# Reading a minibinder interface on SlyA

The target was the transcriptional regulator SlyA from a Burkholderiales bacterium, possibly a single domain of it, and the binder was a 91-residue miniprotein.

Target sequence: MRLTGVWLAYKLFDMFKLQDSVGYLVNRVASRMKWALETELAAYGLTAPQWAVLATLAERVDLTATEIRQSVPIDKPTLSGVLQRLHTKKLIARQPDPSDGRATRLRLTPKAQELMAELPSFAMAVNKRALRGMSAEEAERLRQILRGMLANLD

Starting design: SSPHMTKEEYEALHAFFEKHIGPDMEMDNYANKLLEAVQDQDEKEFDKVVADFEKEAGSAKGPSEEEKKKQAAFRELIAMIRAILQRILAN

Predicted starting complex, target first:
Amino acid sequence: MRLTGVWLAYKLFDMFKLQDSVGYLVNRVASRMKWALETELAAYGLTAPQWAVLATLAERVDLTATEIRQSVPIDKPTLSGVLQRLHTKKLIARQPDPSDGRATRLRLTPKAQELMAELPSFAMAVNKRALRGMSAEEAERLRQILRGMLANLD
Amino acid sequence: SSPHMTKEEYEALHAFFEKHIGPDMEMDNYANKLLEAVQDQDEKEFDKVVADFEKEAGSAKGPSEEEKKKQAAFRELIAMIRAILQRILAN
Repeated sequence: MRLTGVWLAYKLFDMFKLQDSVGYLVNRVASRMKWALETELAAYGLTAPQWAVLATLAERVDLTATEIRQSVPIDKPTLSGVLQRLHTKKLIARQPDPSDGRATRLRLTPKAQELMAELPSFAMAVNKRALRGMSAEEAERLRQILRGMLANLD
Repeated sequence: SSPHMTKEEYEALHAFFEKHIGPDMEMDNYANKLLEAVQDQDEKEFDKVVADFEKEAGSAKGPSEEEKKKQAAFRELIAMIRAILQRILAN
């Protein structure tokens, strides 16, 4: 936390309880879900962002980096690093876009296709675990609430 | 010897983080970057992330006793993650 001055920090704490805020709770849940996912991915040598890109390419074949960013909430410099790592691991291949010779399309290698075909959706398993004890109605309402929050912030 | 982090190693690191550091977005981000460097077997990037953490920690004026304890715990976490990286790189 980079608040200026000790007085500003104390004033912020007096105005609301940080641990009860929606922002704090969302961030804590997100952090724990990421840890849980990466625990499952550990034996495969993959990070959560790397897995998300692979899952996207498994579903939507032959995408540009721009098209990948439509499905994965990741900024452009971070995606570039992820793609470089996946290429080094021989999990993706780059090819020129036949409709635009300056653009590059990305696809899974056969190694990655085999890996993704063998593994269940780890993200779905983590989501199911986080929602344990909720009815289907409660889980759907939660998704609607989260979508509404995203719309309000953009 | 596994060429990757094990589930047990991940679980131990997460338990340590939750017990001794707790909710802290910046330290969580640093931990994530360290773990990513390990999974990519990138010792140069690992060392860069450690240096960035130490620069940020050193620039703070008058950290509280609680903040000092979290920084010390995070340095212990760094050492735990580094040991895992060294095990992986030794293969």

The starting design lay with its first two helices against a largely helical face of the target. Binder Y10, L13, H14 and L35 gathered around target W35, to which binder D28 made a hydrogen bond. On one flank, binder E18 formed salt bridges with target R28 and R32. On the other, binder D40 paired with target R85 and K89.

All structures and changes in binding described here were computed, and none was measured. Each candidate was compared with the parent, meaning the best design up to that point. Mutations are always in the binder, and target residues are labelled as such.

## 1. E11→Y

E11, in helix 1, rested against target T39. With tyrosine there, the candidate was predicted to bind more weakly, and it was set aside. Y11 made no steady contact with the target. A rigid ring may have been less able than a flexible chain to settle against the threonine.

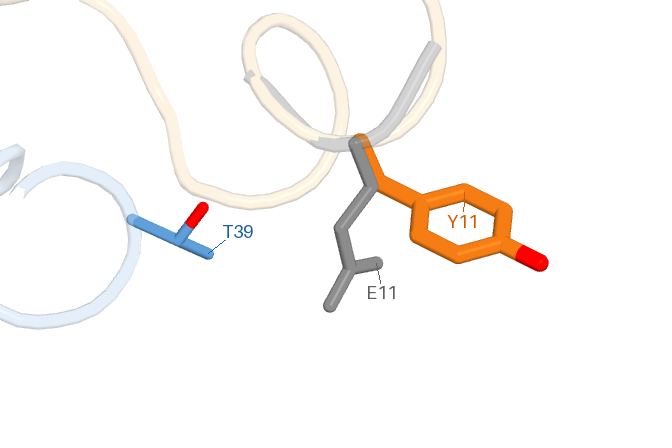
E11→Y beside target T39, with the old side chain in gray, the new one in orange and target residues in blue. Throughout, dashed lines are the polar contacts of just the one model drawn; a bond that most other predictions lack is treated as absent in the text.

## 2. H4→F

H4 lay in the loop before helix 1, touching target A43, Y44 and G45. Predicted binding weakened with phenylalanine, so the starting design remained the parent. The candidate could not be placed reliably on the target, leaving its contacts unknown. Histidine's smaller, polar ring may have suited this spot better than a purely hydrophobic one.

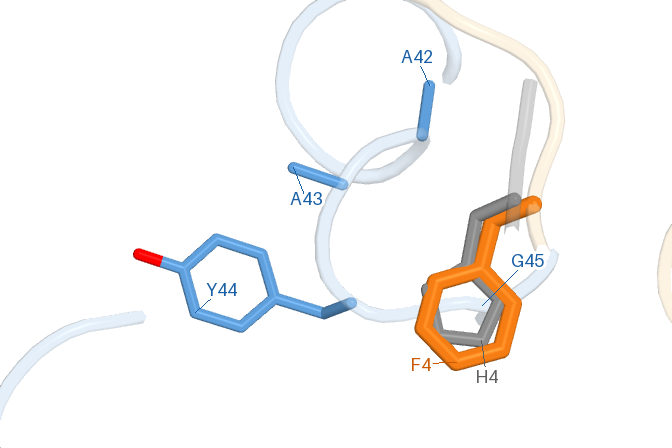
H4→F with target A42, A43, Y44 and G45.

## 3. Y10→E

Y10 reached from helix 1 across target W35, E38, T39 and A42. The glutamate candidate was predicted to bind far more weakly and was dropped. No dependable binding arrangement emerged. The mutation probably did two kinds of harm, removing a hydrophobic cover from the tryptophan and putting a negative charge beside target E38.

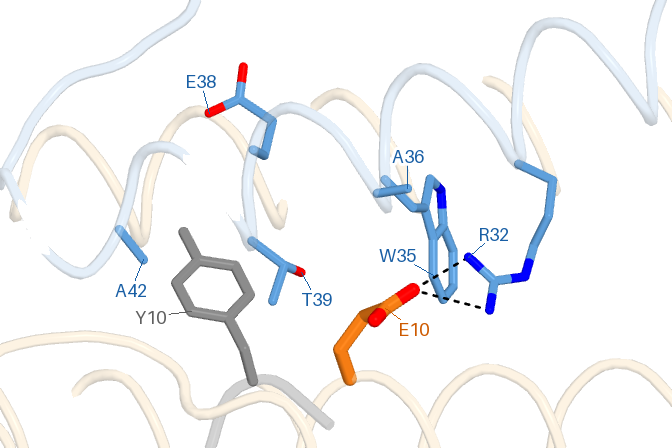
Y10→E with target R32, W35, A36, E38, T39 and A42.

## 4. T6→M + P23→E + D40→Y

Loop residue T6 only grazed target A42, while P23, in the loop after helix 1, lay against target Y24 and R28. D40, in helix 2, hydrogen-bonded to target Q50 and formed salt bridges with target R85 and K89.

Much weaker binding was predicted, and none of the three mutations was kept. The position of the binder became uncertain. Losing the aspartate's charge pairs was a plausible cause, although its effect could not be separated from the other two changes.

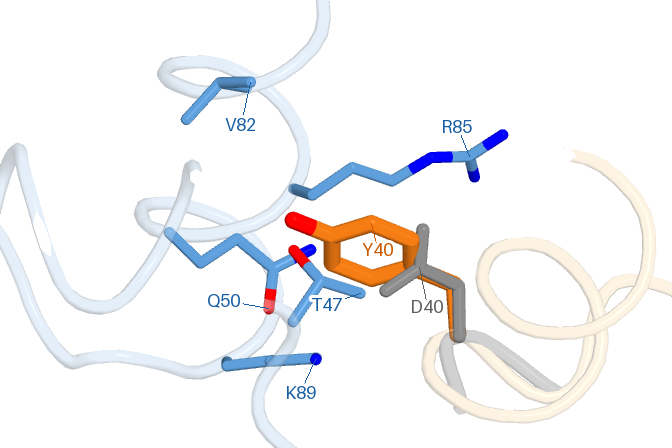
D40→Y, overlaid on the parent's pose, with target T47, Q50, V82, R85 and K89.

## 5. E11→K + E36→N

E11 touched target T39. E36, in helix 2, touched target T47 and formed a salt bridge with target K34, but also sat close to the like charge of target E38. This candidate was predicted to bind more tightly and became the parent.

K11 still touched target T39, and N36 still touched target T47, although binder Q39 lost its contact with that residue. The neutral asparagine gave up both the salt bridge and the repulsion, which may have been a good trade. Lysine preserved a flexible chain at position 11 while making the binder less negative. Neither mutation was tested alone, so the gain belonged to the pair.

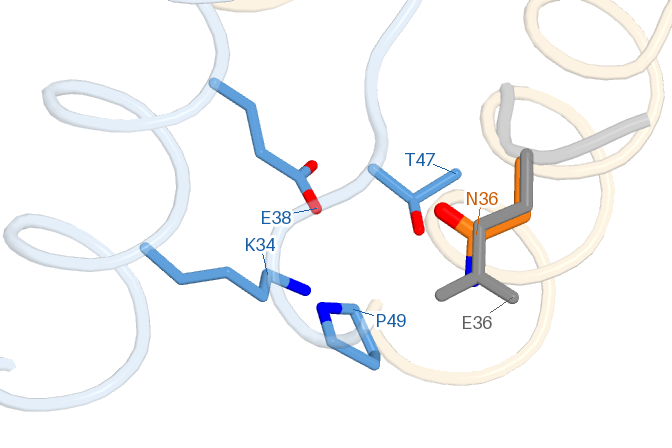
E36→N with target K34, E38, T47 and P49.

## 6. M5→F + K7→E + F17→Y

M5, in the opening loop, brushed target A42 and A43, and F17, in helix 1, brushed target W35. K7 lay against target T39 and formed a salt bridge with target E40. Together the mutations were predicted to weaken binding greatly, and the parent stayed. No trustworthy pose was found. Reversing the charge opposite target E40 probably contributed, but the two aromatic substitutions may also have mattered.

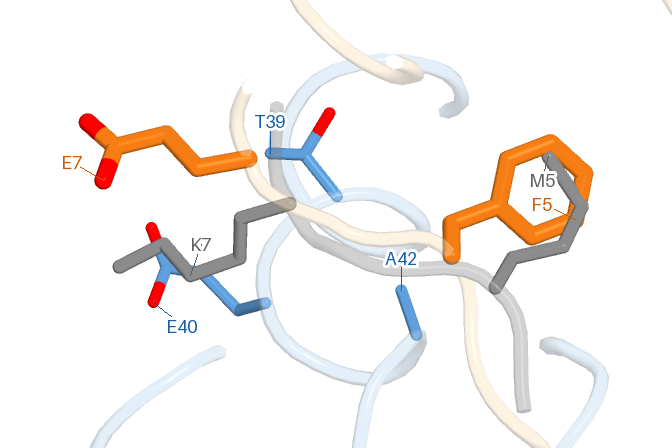
M5→F and K7→E, overlaid on the parent's pose, with target T39, E40 and A42.

## 7. N32→F

N32, in helix 2, touched only target K34. The prediction for phenylalanine was tighter binding, and the mutation was carried forward.

F32 kept the contact with target K34 and added target W35 and E38. Charged residues have nonpolar carbon stems, so a ring can lie against lysine and glutamate as well as tryptophan. This broader packing was the likely source of the gain, which could be assigned to a single mutation.

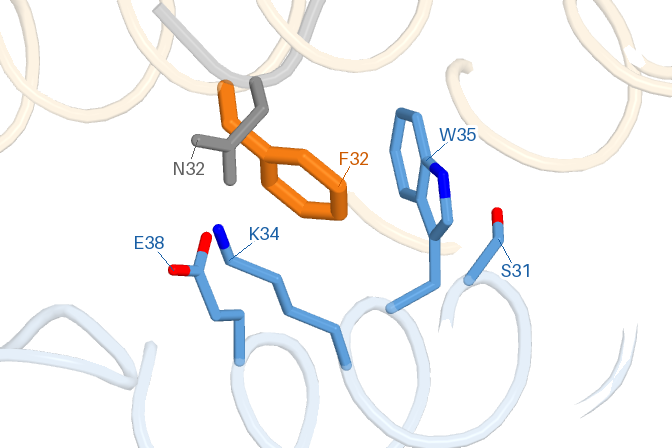
N32→F with target S31, K34, W35 and E38.

## 8. K7→E + E26→A

K7 leaned on target T39 and E40, forming a salt bridge with the latter. E26, in helix 2, had no lasting target contact. The pair was predicted to bind more weakly and was not adopted.

E7 still touched target T39, but now faced the like charge of target E40, and binder Y10 lost its contact with target W35. A26 stayed clear of the target. Turning attraction into repulsion was the likeliest explanation, consistent with candidate 6, though K7→E was not isolated in either case.

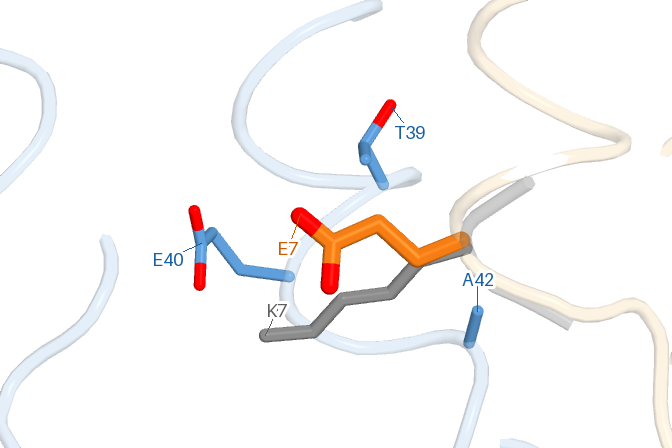
K7→E with target T39, E40 and A42.

## 9. H14→K + F32→Q

H14, in helix 1, lay against target W35, while F32 spanned target K34, W35 and E38. Predicted binding was far weaker, and both mutations were discarded. The complex could not be modelled with confidence. Two rings had been removed from around the same tryptophan, and either loss might have been responsible.

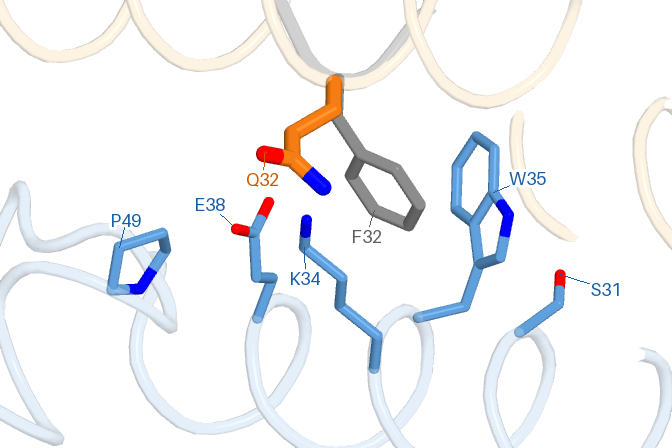
F32→Q, overlaid on the parent's pose, with target S31, K34, W35, E38 and P49.

## 10. H14→K

Here only H14, a neighbor of target W35, was changed. This candidate too was predicted to bind much more weakly, leaving the parent in place. Again there was no reliable pose. Lysine may have packed poorly against the tryptophan or brought positive charge too near target R32. Because this mutation sufficed for a large loss, candidate 9 said little about F32→Q itself.

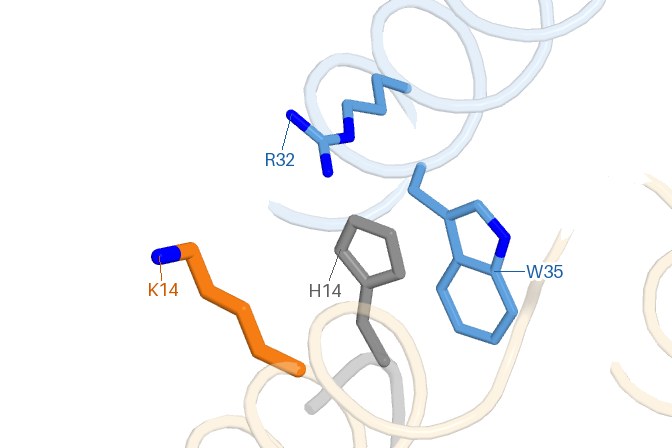
H14→K, overlaid on the parent's pose, with target R32 and W35.

## 11. H4→Y

In the current parent, H4 touched target A43 and G45. Tyrosine brought a large drop in predicted binding and was rejected. Where the binder would sit was unclear. As with phenylalanine, a larger ring may have fitted badly where the target helix ended, and adding a hydroxyl did not rescue it.

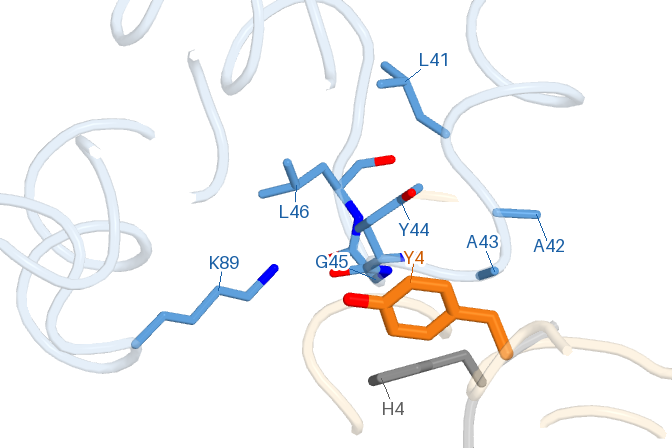
H4→Y, overlaid on the parent's pose, with target L41 through L46 and K89.

## 12. H4→V + P23→I + E56→V

H4 met target A43 and G45, P23 met target Y24 and R28, and E56, in helix 3, had no regular target partner. The candidate was predicted to bind far more weakly and went no further. Its contacts could not be established, so the cause remained open. Valine was smaller than histidine, so if position 4 contributed, excess size could not be the whole explanation there.

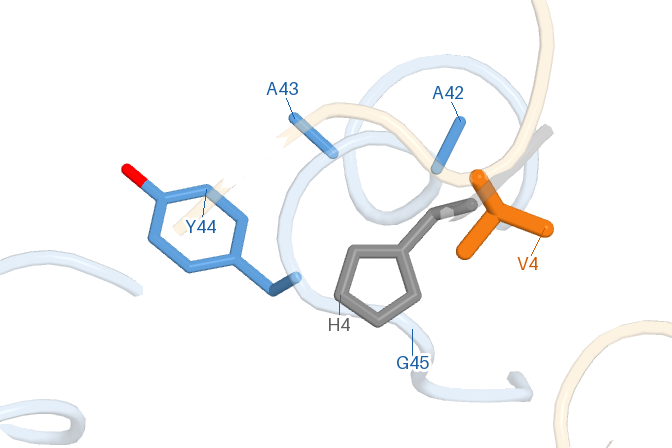
H4→V, overlaid on the parent's pose, with target A42, A43, Y44 and G45.

## 13. T6→F + Y10→A

T6 skimmed target A42. Y10 covered target W35, E38, T39 and A42, and in this parent also hydrogen-bonded to that glutamate. Binding was predicted to be much weaker, so the parent was retained. No convincing pose was obtained. Alanine was probably too small to cover the patch, although the new bulk at position 6 could have shared the blame.

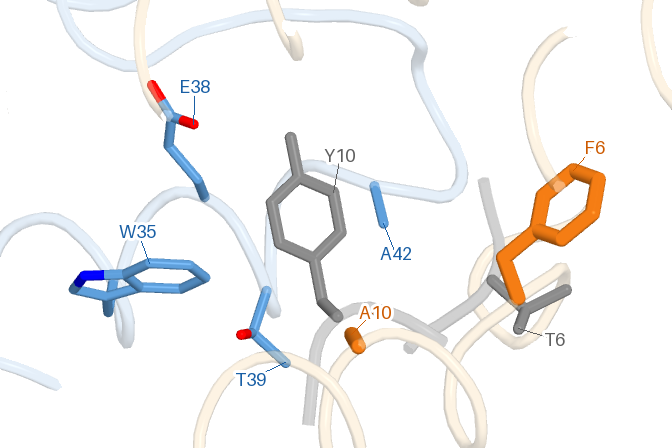
Y10→A and T6→F, overlaid on the parent's pose, with target W35, E38, T39 and A42.

## 14. L35→M + Q39→M

Both residues belonged to helix 2. L35 rested on target W35, while Q39 touched target G45 and hydrogen-bonded to the backbone of target A42. The two methionines were predicted to weaken binding sharply and were not kept. The resulting arrangement was uncertain. Methionine could not replace glutamine's hydrogen bond and may have fitted the tryptophan less snugly than leucine, but the effects were not separated.

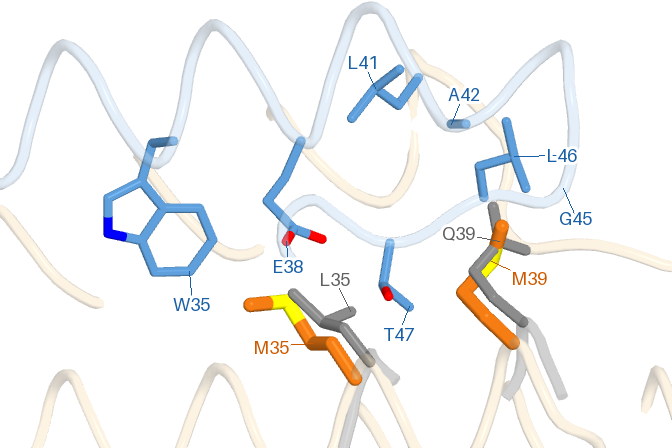
Q39→M and L35→M with target W35, E38, L41, A42, G45, L46 and T47.

## 15. F32→S + K70→H

F32 lay across target K34, W35 and E38, whereas K70, in helix 4, made no consistent target contact. Far weaker binding was predicted, and the parent was unchanged. The candidate had no well-defined placement. Loss of the ring's packing was the natural suspect, in keeping with candidate 7, though an indirect effect of K70→H could not be excluded.

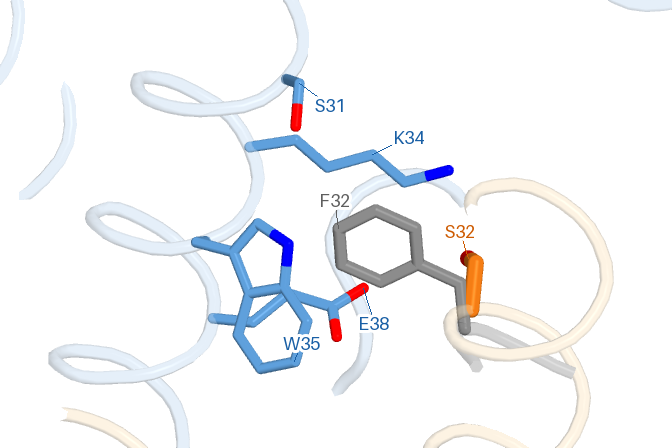
F32→S, overlaid on the parent's pose, with target S31, K34, W35 and E38.

## 16. Y10→I + P23→D + I81→M

Y10 contacted target W35, E38, T39 and A42, with a hydrogen bond to the glutamate. P23 lay against target Y24 and R28, and I81, in helix 4, had no steady target contact. The combination was predicted to bind more tightly and replaced the parent.

I10 held on to target W35, T39 and A42 but lost target E38. D23 kept both of proline's partners, and M81 stayed off the interface. Elsewhere, binder A31 gained contact with target W35, and binder L35 with target E38.

Unlike glutamate or alanine, isoleucine offered substantial hydrophobic bulk, and its compact shape may have let helix 2 settle closer. Aspartate may have suited the positive target R28, although no salt bridge appeared. No single mutation could be credited.

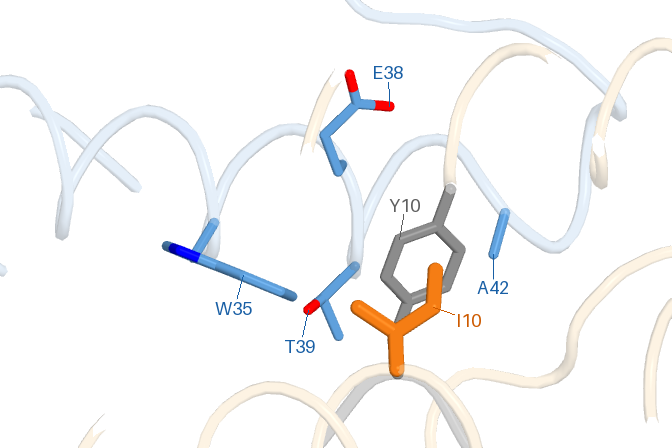
Y10→I with target W35, E38, T39 and A42.

## The best design and what the predictions favor

Candidate 16 was the best overall, carrying Y10→I + E11→K + P23→D + N32→F + E36→N + I81→M. It had a confidently modelled interface and was predicted to bind far more tightly than the starting design.

Final design: SSPHMTKEEIKALHAFFEKHIGDDMEMDNYAFKLLNAVQDQDEKEFDKVVADFEKEAGSAKGPSEEEKKKQAAFRELIAMMRAILQRILAN

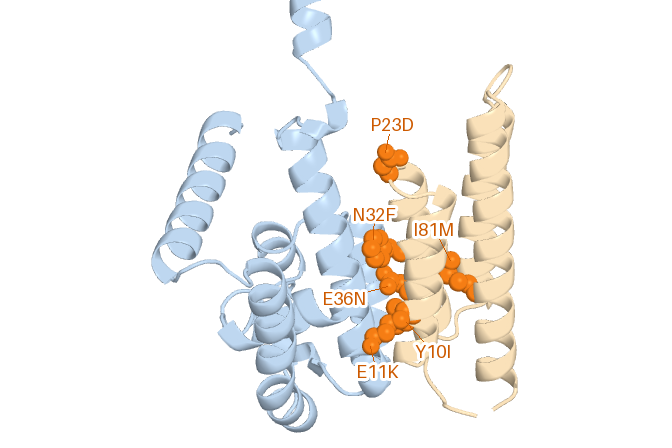
The whole final complex, with the target in pale blue, the binder in pale orange and side chains that differ from the start as orange spheres.

Above all, the predictions favored enclosing target W35. Binder I10, L13, H14, F17, A31, F32 and L35 surrounded it, and D28 hydrogen-bonded to it and to target S31. The best-supported preferences were an aromatic ring at position 32, histidine over lysine at 14, and a sizeable hydrophobic side chain at 10.

Around that center, the favored designs matched the target's charges. Binder K7 faced target E40, binder E18 faced target R28 and R32, and binder D40 faced target R85 and K89. Neutral N36 and flexible K11 were favored as a pair, and Q39 supplied a hydrogen bond to the target backbone. Some of these roles rested on modelled contacts alone, since E18, D28 and L13 were never varied.

The predictions argued against placing acidic side chains near target E38 or E40, stripping packing from target W35, and putting larger rings at binder position 4 or tyrosine at 11.